Editing a minibinder against a Clostridium MarR family regulator

The target was a MarR family transcriptional regulator from Clostridium, possibly a single domain of the protein.

Target sequence: MNDSCDSIGKYISILYRLSGTYFAREFKKLNIGSGQYMFLAFLYNHEGINQEELSNYLSIDKGTTAKALKKLEDEGYISRVQDEKDRRAYRVFITPKGMSIKEEFFSILRGWNDNLINELKPEEIQTLKTLLKKLILLNIQEDFHG

Starting binder, 74 residues: SREERREFLKSIFEIFKKQFKKNGLKPLTEEDEEAFINDPAALFELADRLIEAGVDPEKLWFLIILYVKYWTSQ

The predicted pose of the binder on its target:
Amino acid sequence: MNDSCDSIGKYISILYRLSGTYFAREFKKLNIGSGQYMFLAFLYNHEGINQEELSNYLSIDKGTTAKALKKLEDEGYISRVQDEKDRRAYRVFITPKGMSIKEEFFSILRGWNDNLINELKPEEIQTLKTLLKKLILLNIQEDFHG
Amino acid sequence: SREERREFLKSIFEIFKKQFKKNGLKPLTEEDEEAFINDPAALFELADRLIEAGVDPEKLWFLIILYVKYWTSQ
């Protein structure tokens, strides 16, 4: 591996960008923008979280979080309820319309993985997962050294 | 930063703890929490056990991706 175009890191970067293109195209069919689908994905399993907590969990600034939630609210997928303890804070819930698209939403997420592995043998899939987990763990451990 | 990481890992462990209970698996203990906090590999081990129990991988992997994203994007 002596060519910059042939490095493992560059292949990972290309796959990541391809995933972004795929998700942008597929979620647009649901009127969900590329800056919004991560919020909805998180909310399907974390209803009632306040907006600041959501911003912190996703590591996205409050302004960007508010804009994304506004767009999802305008499309009717979520609603926001004023927090009882902090009247400036909002708790976020999924509406019946938002729940009605849940299966299609997760089908889009699964579809990317299905496309990736479609031509791989079971043993190739298992080996790839093992190696990717190993790489993730090695790089998390390096962050501990600061 | 180390204390912030510990607090975040505890919050993730609580999600796994609830999922273990919900799926009828042996309850996770305080010793399991300390092992989880001190060894990032335990993250995948707990996730794999839930997947084996029938939990949808897409529901679990968002939490794991957010964990990795949180620490690597800082």

The site was mostly helical, spanning target F23, Y37 to I60, K102 to N113 and K133 to F144. All structures were computed, and each effect reflects a model's assessment of the interface, not a measurement. Every variant was compared with the parent sequence, the best design up to that point.

The first variant, F8L/Q19K, was predicted to improve binding and became the parent sequence. The starting binder had no reliable pose, but now K19 in its first helix hydrogen-bonded to target N45. Binder L8 made no consistent contact, and the two edits' contributions could not be separated.

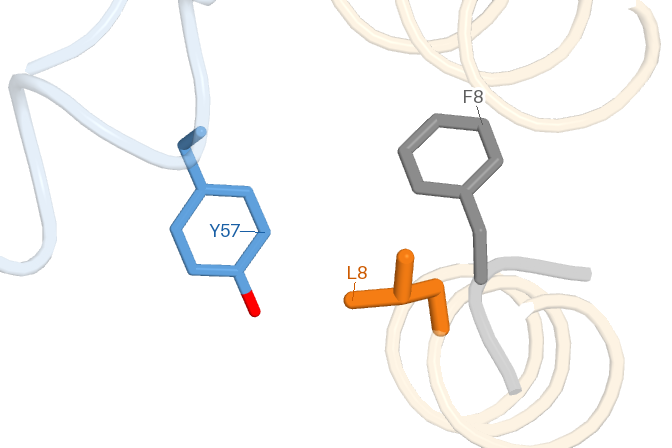
F8L near target Y57, with the old side chain gray, the new one orange and target residues blue. Throughout, dashed lines are the polar contacts of just the one model drawn; the text follows the consensus of the predictions, so the two can differ.

P40Y/K69T/W71L came out far behind in the prediction. Binder P40 had rested on target I140 and Q141, W71 had packed against I140 and hydrogen-bonded to its backbone, and K69 had grazed target L58 and S59. The variant could not be placed confidently, so its contacts were unknown.

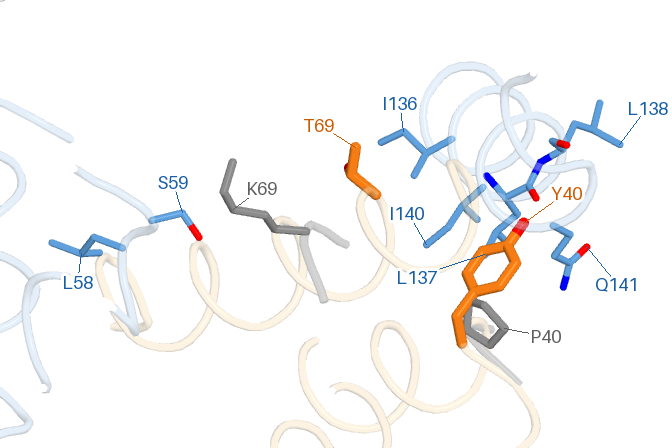
K69T and P40Y overlaid on the parent pose, with target L58, S59, I136 to L138, I140 and Q141.

E58Q/F62L/K69L/Y70F was a much poorer predicted binder, with no dependable pose. All four edits lay in the binder's fourth helix, where E58 had met target L109 and R110, F62 target A41 and F42, and Y70 target Y57. Removing two charges and a hydroxyl may have mattered.

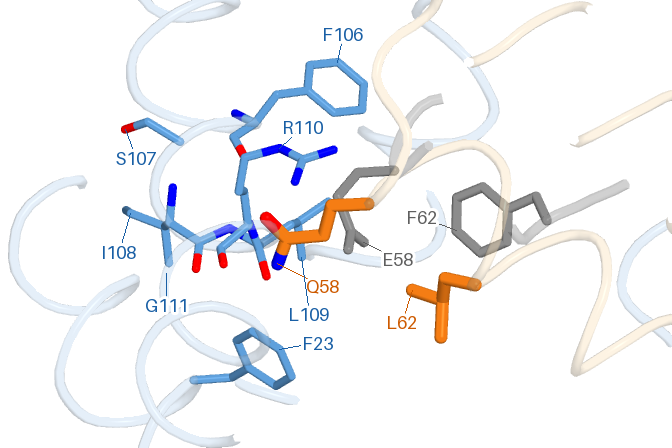
F62L and E58Q overlaid on the parent pose, with target F23 and F106 to G111.

With D39S/D56T/F62E/Y70M, predicted binding was greatly reduced and the pose became uncertain. Binder D56 had formed a salt bridge with target R110, which threonine cannot make. F62E also put a carboxylate where a ring had met nonpolar target A41 and F42, a plausible further cost.

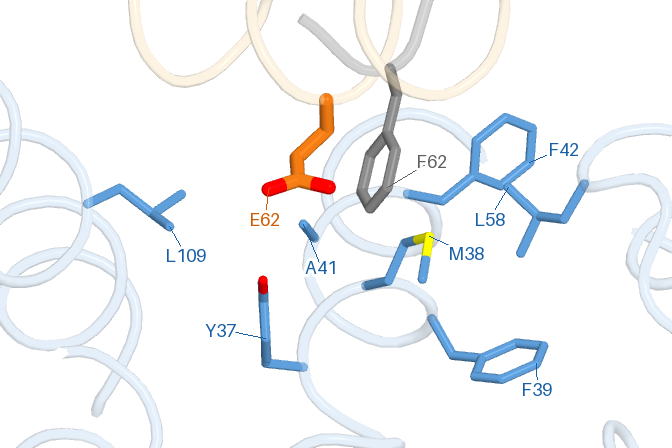
F62E with target Y37, M38, F39, A41, F42, L58 and L109.

P57S/F62L left predicted binding about unchanged and was not kept. Binder position 57 had no lasting contact either way. L62 still packed against target A41 and F42 and added M38, while binder I15 reached F42. Position 62 could evidently take a nonpolar side chain without a ring.

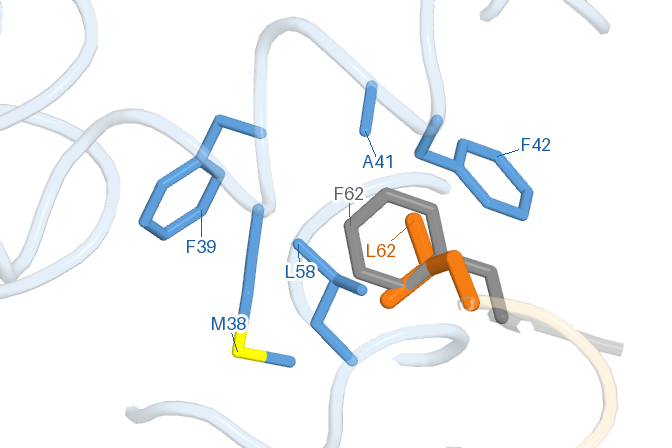
F62L with target M38, F39, A41, F42 and L58.

A41I/F44N was predicted to weaken binding sharply, leaving no clear pose. In the binder's third helix, A41 had touched target L137, and F44 had lain across target K133, I136 and L137. A small polar amide probably covered that greasy patch poorly, though the branched isoleucine may also have hurt.

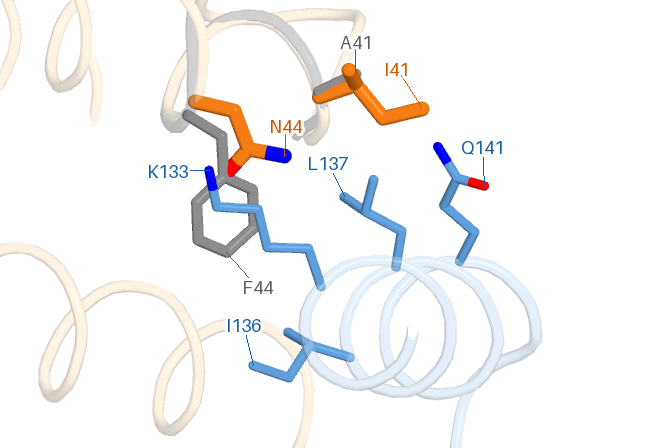
F44N and A41I overlaid on the parent pose, with target K133, I136, L137 and Q141.

F44I/D56N also fell far behind in the prediction and could not be placed reliably. Binder position 44 stayed hydrophobic but lost its broad ring, and position 56 lost the charge that paired with target R110. Either could have been responsible.

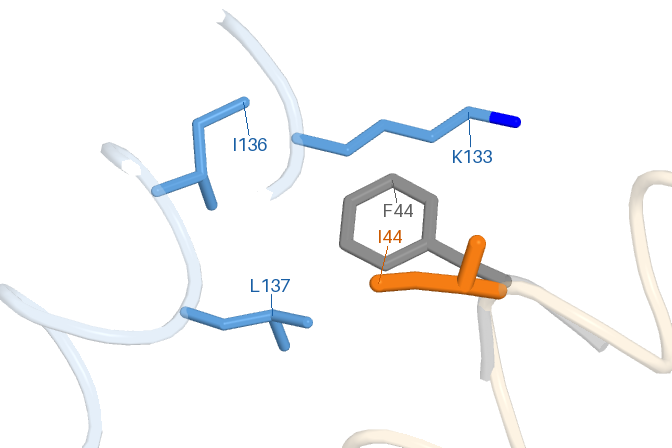
F44I overlaid on the parent pose, with target K133, I136 and L137.

Predicted binding was essentially the same with A41K/L66W, and the parent sequence stayed. Binder K41 kept the contact with target L137, presumably through its flexible carbon chain. Binder position 66 moved from target Y57 to F42 and L58, while binder F62 lost F42, so the larger ring seemed mainly to redistribute packing.

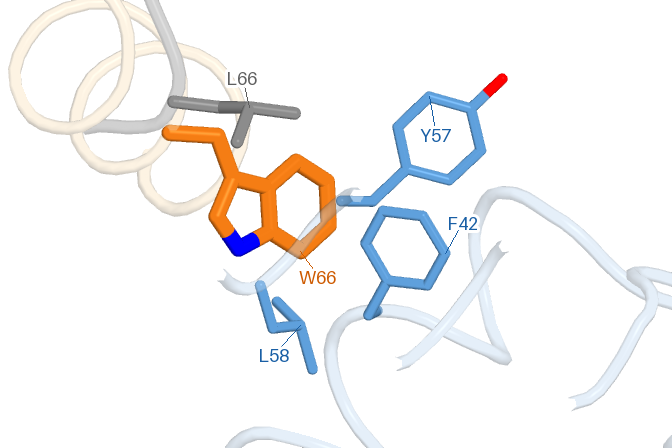
L66W with target F42, Y57 and L58.

I15T/P40Y/P57W/F62Q was predicted to impair binding severely, and no convincing pose emerged. Polar groups replaced binder I15, which had packed on target H46, and F62, which had packed on target A41 and F42. Tyrosine at binder position 40 may again have crowded target I140 and Q141.

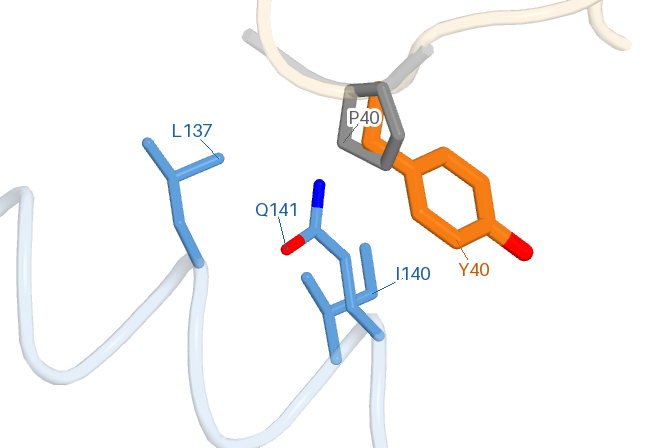
P40Y overlaid on the parent pose, with target L137, I140 and Q141.

E58D/Y70D was a far poorer predicted binder, again with an uncertain pose. Binder E58 had packed against target L109 and R110, and Y70 against target Y57. Short, charged aspartate offers little nonpolar surface and is a weak helix former, which could have hurt at both positions.

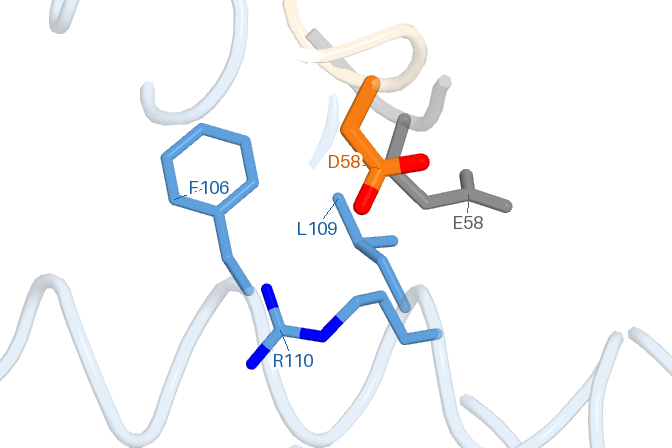
E58D with target F106, L109 and R110.

E4R/E58F came out ahead in the prediction and became the parent sequence. Binder F58 kept target L109 and R110 and extended to N113, suggesting that this spot welcomed a broad surface and did not require an acid. Binder R4 newly brushed target N56. Elsewhere, binder K59 gained packing on target K102 and a backbone hydrogen bond to N45, although binder D56 neared the like-charged target E103 and binder F62 lost target F42.

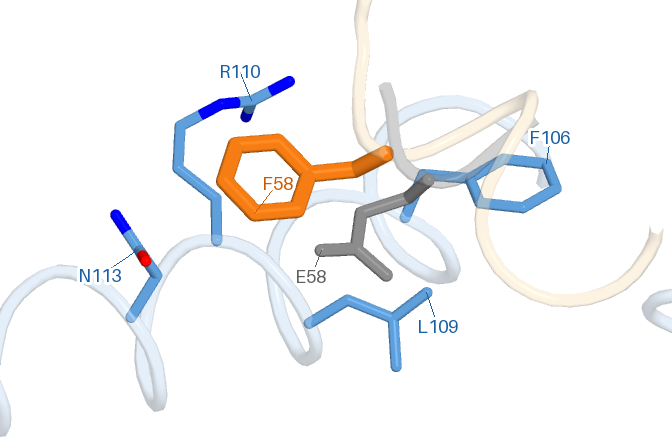
E58F with target F106, L109, R110 and N113.

F44V/W61V/W71T greatly reduced predicted binding and left the pose unresolved. Three binder aromatics had become small branched residues: F44 on target K133, I136 and L137, W61 on target F23 and L109, and W71 on target I140. Lost packing was a likely cause, though it could not be assigned to one position.

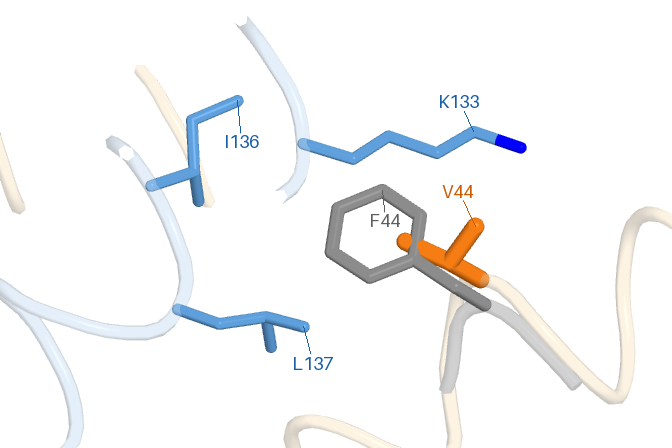
F44V overlaid on the parent pose, with target K133, I136 and L137.

E7R/S11G/K59Q/T72R was predicted to strengthen binding and was carried forward. Binder K59 had formed a salt bridge with target E103 but also sat near positive K102. Neutral Q59 shed both, keeping the packing on target F106 and the backbone hydrogen bond to N45. Binder R72 added a hydrogen bond to the backbone of target N139, while R7 made no stable contact. Binder G11 only grazed target Y57, where serine had packed, but binder I12 now reached it. Binder L63 and Y67 also gained target F42 and I140, respectively, and D56 moved clear of target E103. The improvement belonged to the set as a whole.

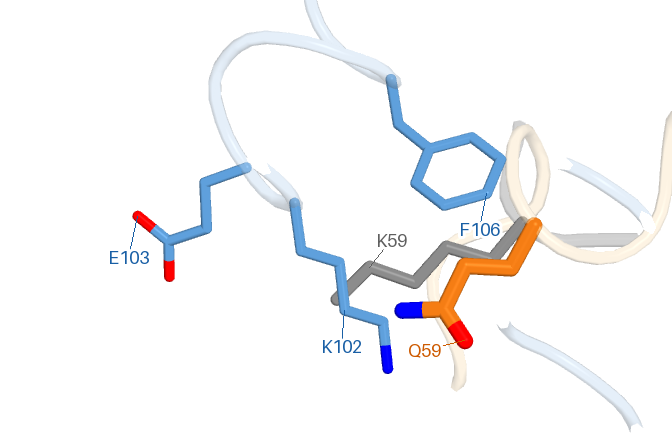
K59Q with target K102, E103 and F106.

L66A/K69L came out well behind in the prediction, with no trustworthy pose. Binder L66 had packed on target F42 and L58. Binder K69 had by now come to lie against target S59 and hydrogen-bond to the backbone of L58, a bond that leucine's side chain cannot supply.

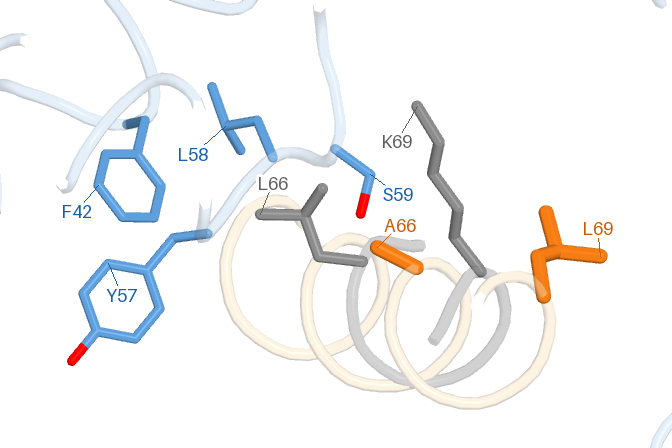
L66A and K69L with target F42, Y57, L58 and S59.

I12L/L66A/W71A was predicted to weaken binding greatly and likewise lacked a firm pose. It reshaped binder I12 beside target Y57, trimmed L66 beside target F42 and L58, and removed the W71 ring from target I140 and Q141.

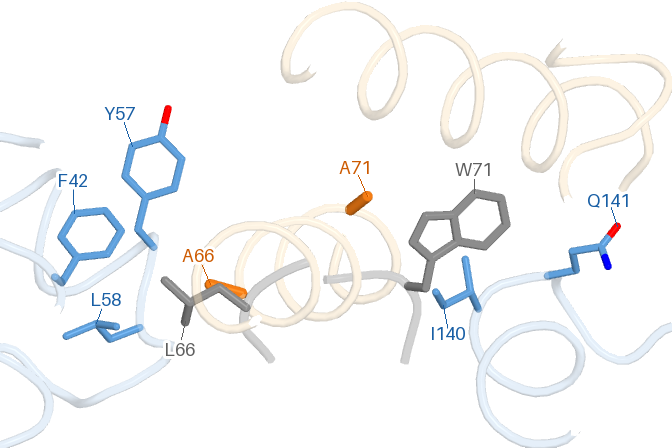
L66A and W71A with target F42, Y57, L58, I140 and Q141.

L66A/Y70I/W71A was a better predicted binder and became the parent sequence. Binder A66 kept target F42, A71 met target F144, and I70 still packed on target Y57 without tyrosine's hydrogen bond to its backbone. Binder R4 gained a hydrogen bond to target N56, K19 packed on N45 and P40 reached F144, while binder L63 lost N45 and Y67 lost I140. The same two alanines had appeared in the preceding variant, so their effect seemed to depend on keeping I12, adding I70, or both. The contacts did not explain so large a difference.

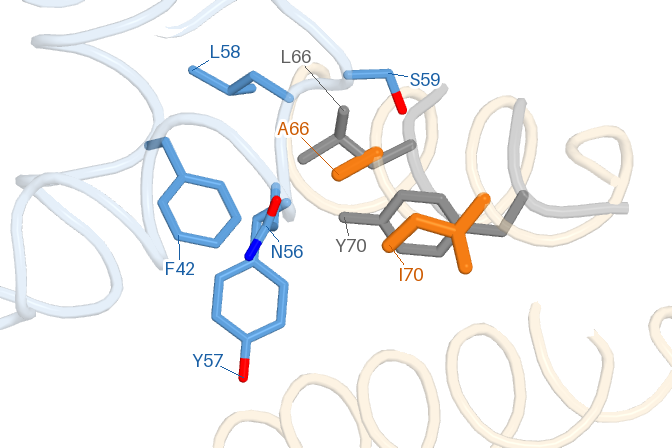
L66A and Y70I with target F42 and N56 to S59.

With R4K/P40G/A41I, predicted binding dropped steeply and the pose became unreliable. Binder R4 had hydrogen-bonded to target N56, P40 had nestled among target L137, I140, Q141 and F144, and A41 had touched L137. Glycine removes proline's packing surface and rigidity. Isoleucine may also have fitted position 41 less easily than alanine or flexible lysine.

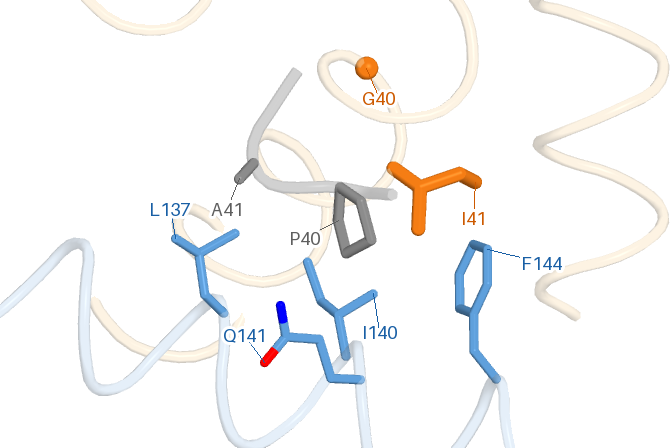
P40G and A41I overlaid on the parent pose, with target L137, I140, Q141 and F144.

The best design carried F8L/Q19K, E4R/E58F, E7R/S11G/K59Q/T72R and L66A/Y70I/W71A. It came out far ahead of the starting binder in the prediction, with a confidently modelled interface.

Final sequence: SRERRRRLLKGIFEIFKKKFKKNGLKPLTEEDEEAFINDPAALFELADRLIEAGVDPFQLWFLIIAYVKIARSQ

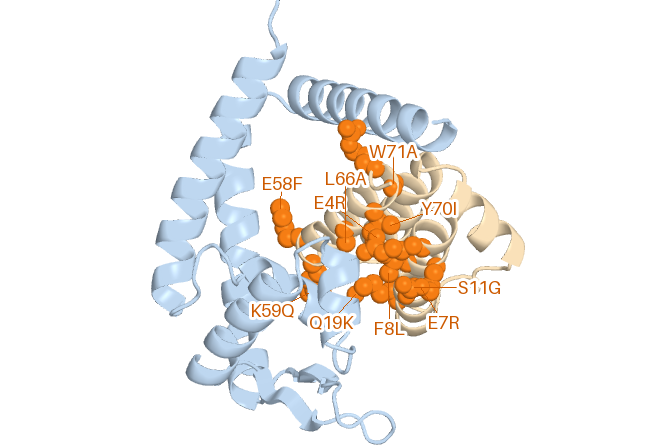
The final complex, with the target pale blue, the binder pale orange and side chains that differ from the start as orange spheres.

For this target, the predictions favored broad nonpolar packing with polar contacts around it. Binder F58 and W61 covered target L109 and its surroundings, while F62, L63, A66 and I15 covered the stretch from target Y37 to H46. Binder L8, I12 and I70 gathered around target Y57. Binder P40, A41, F44, V68 and A71 lined the target helix from K133 to F144. Leucine was tolerated at binder position 62, and positions 66 and 71 could be small in the right combination.

The favored polar contacts included salt bridges from binder D48, D56 and R72 to target K133, R110 and D143, respectively. Hydrogen bonds joined binder R4 to target N56, K19 and Q59 to target N45, and K69 to the backbone of target L58. The predictions argued against replacing binder P40, F44, D56 or K69, and against isoleucine at 41, polar residues at 62 or aspartate at 58 and 70. Each of these was tried only alongside other edits, so they remained cautions and not isolated effects.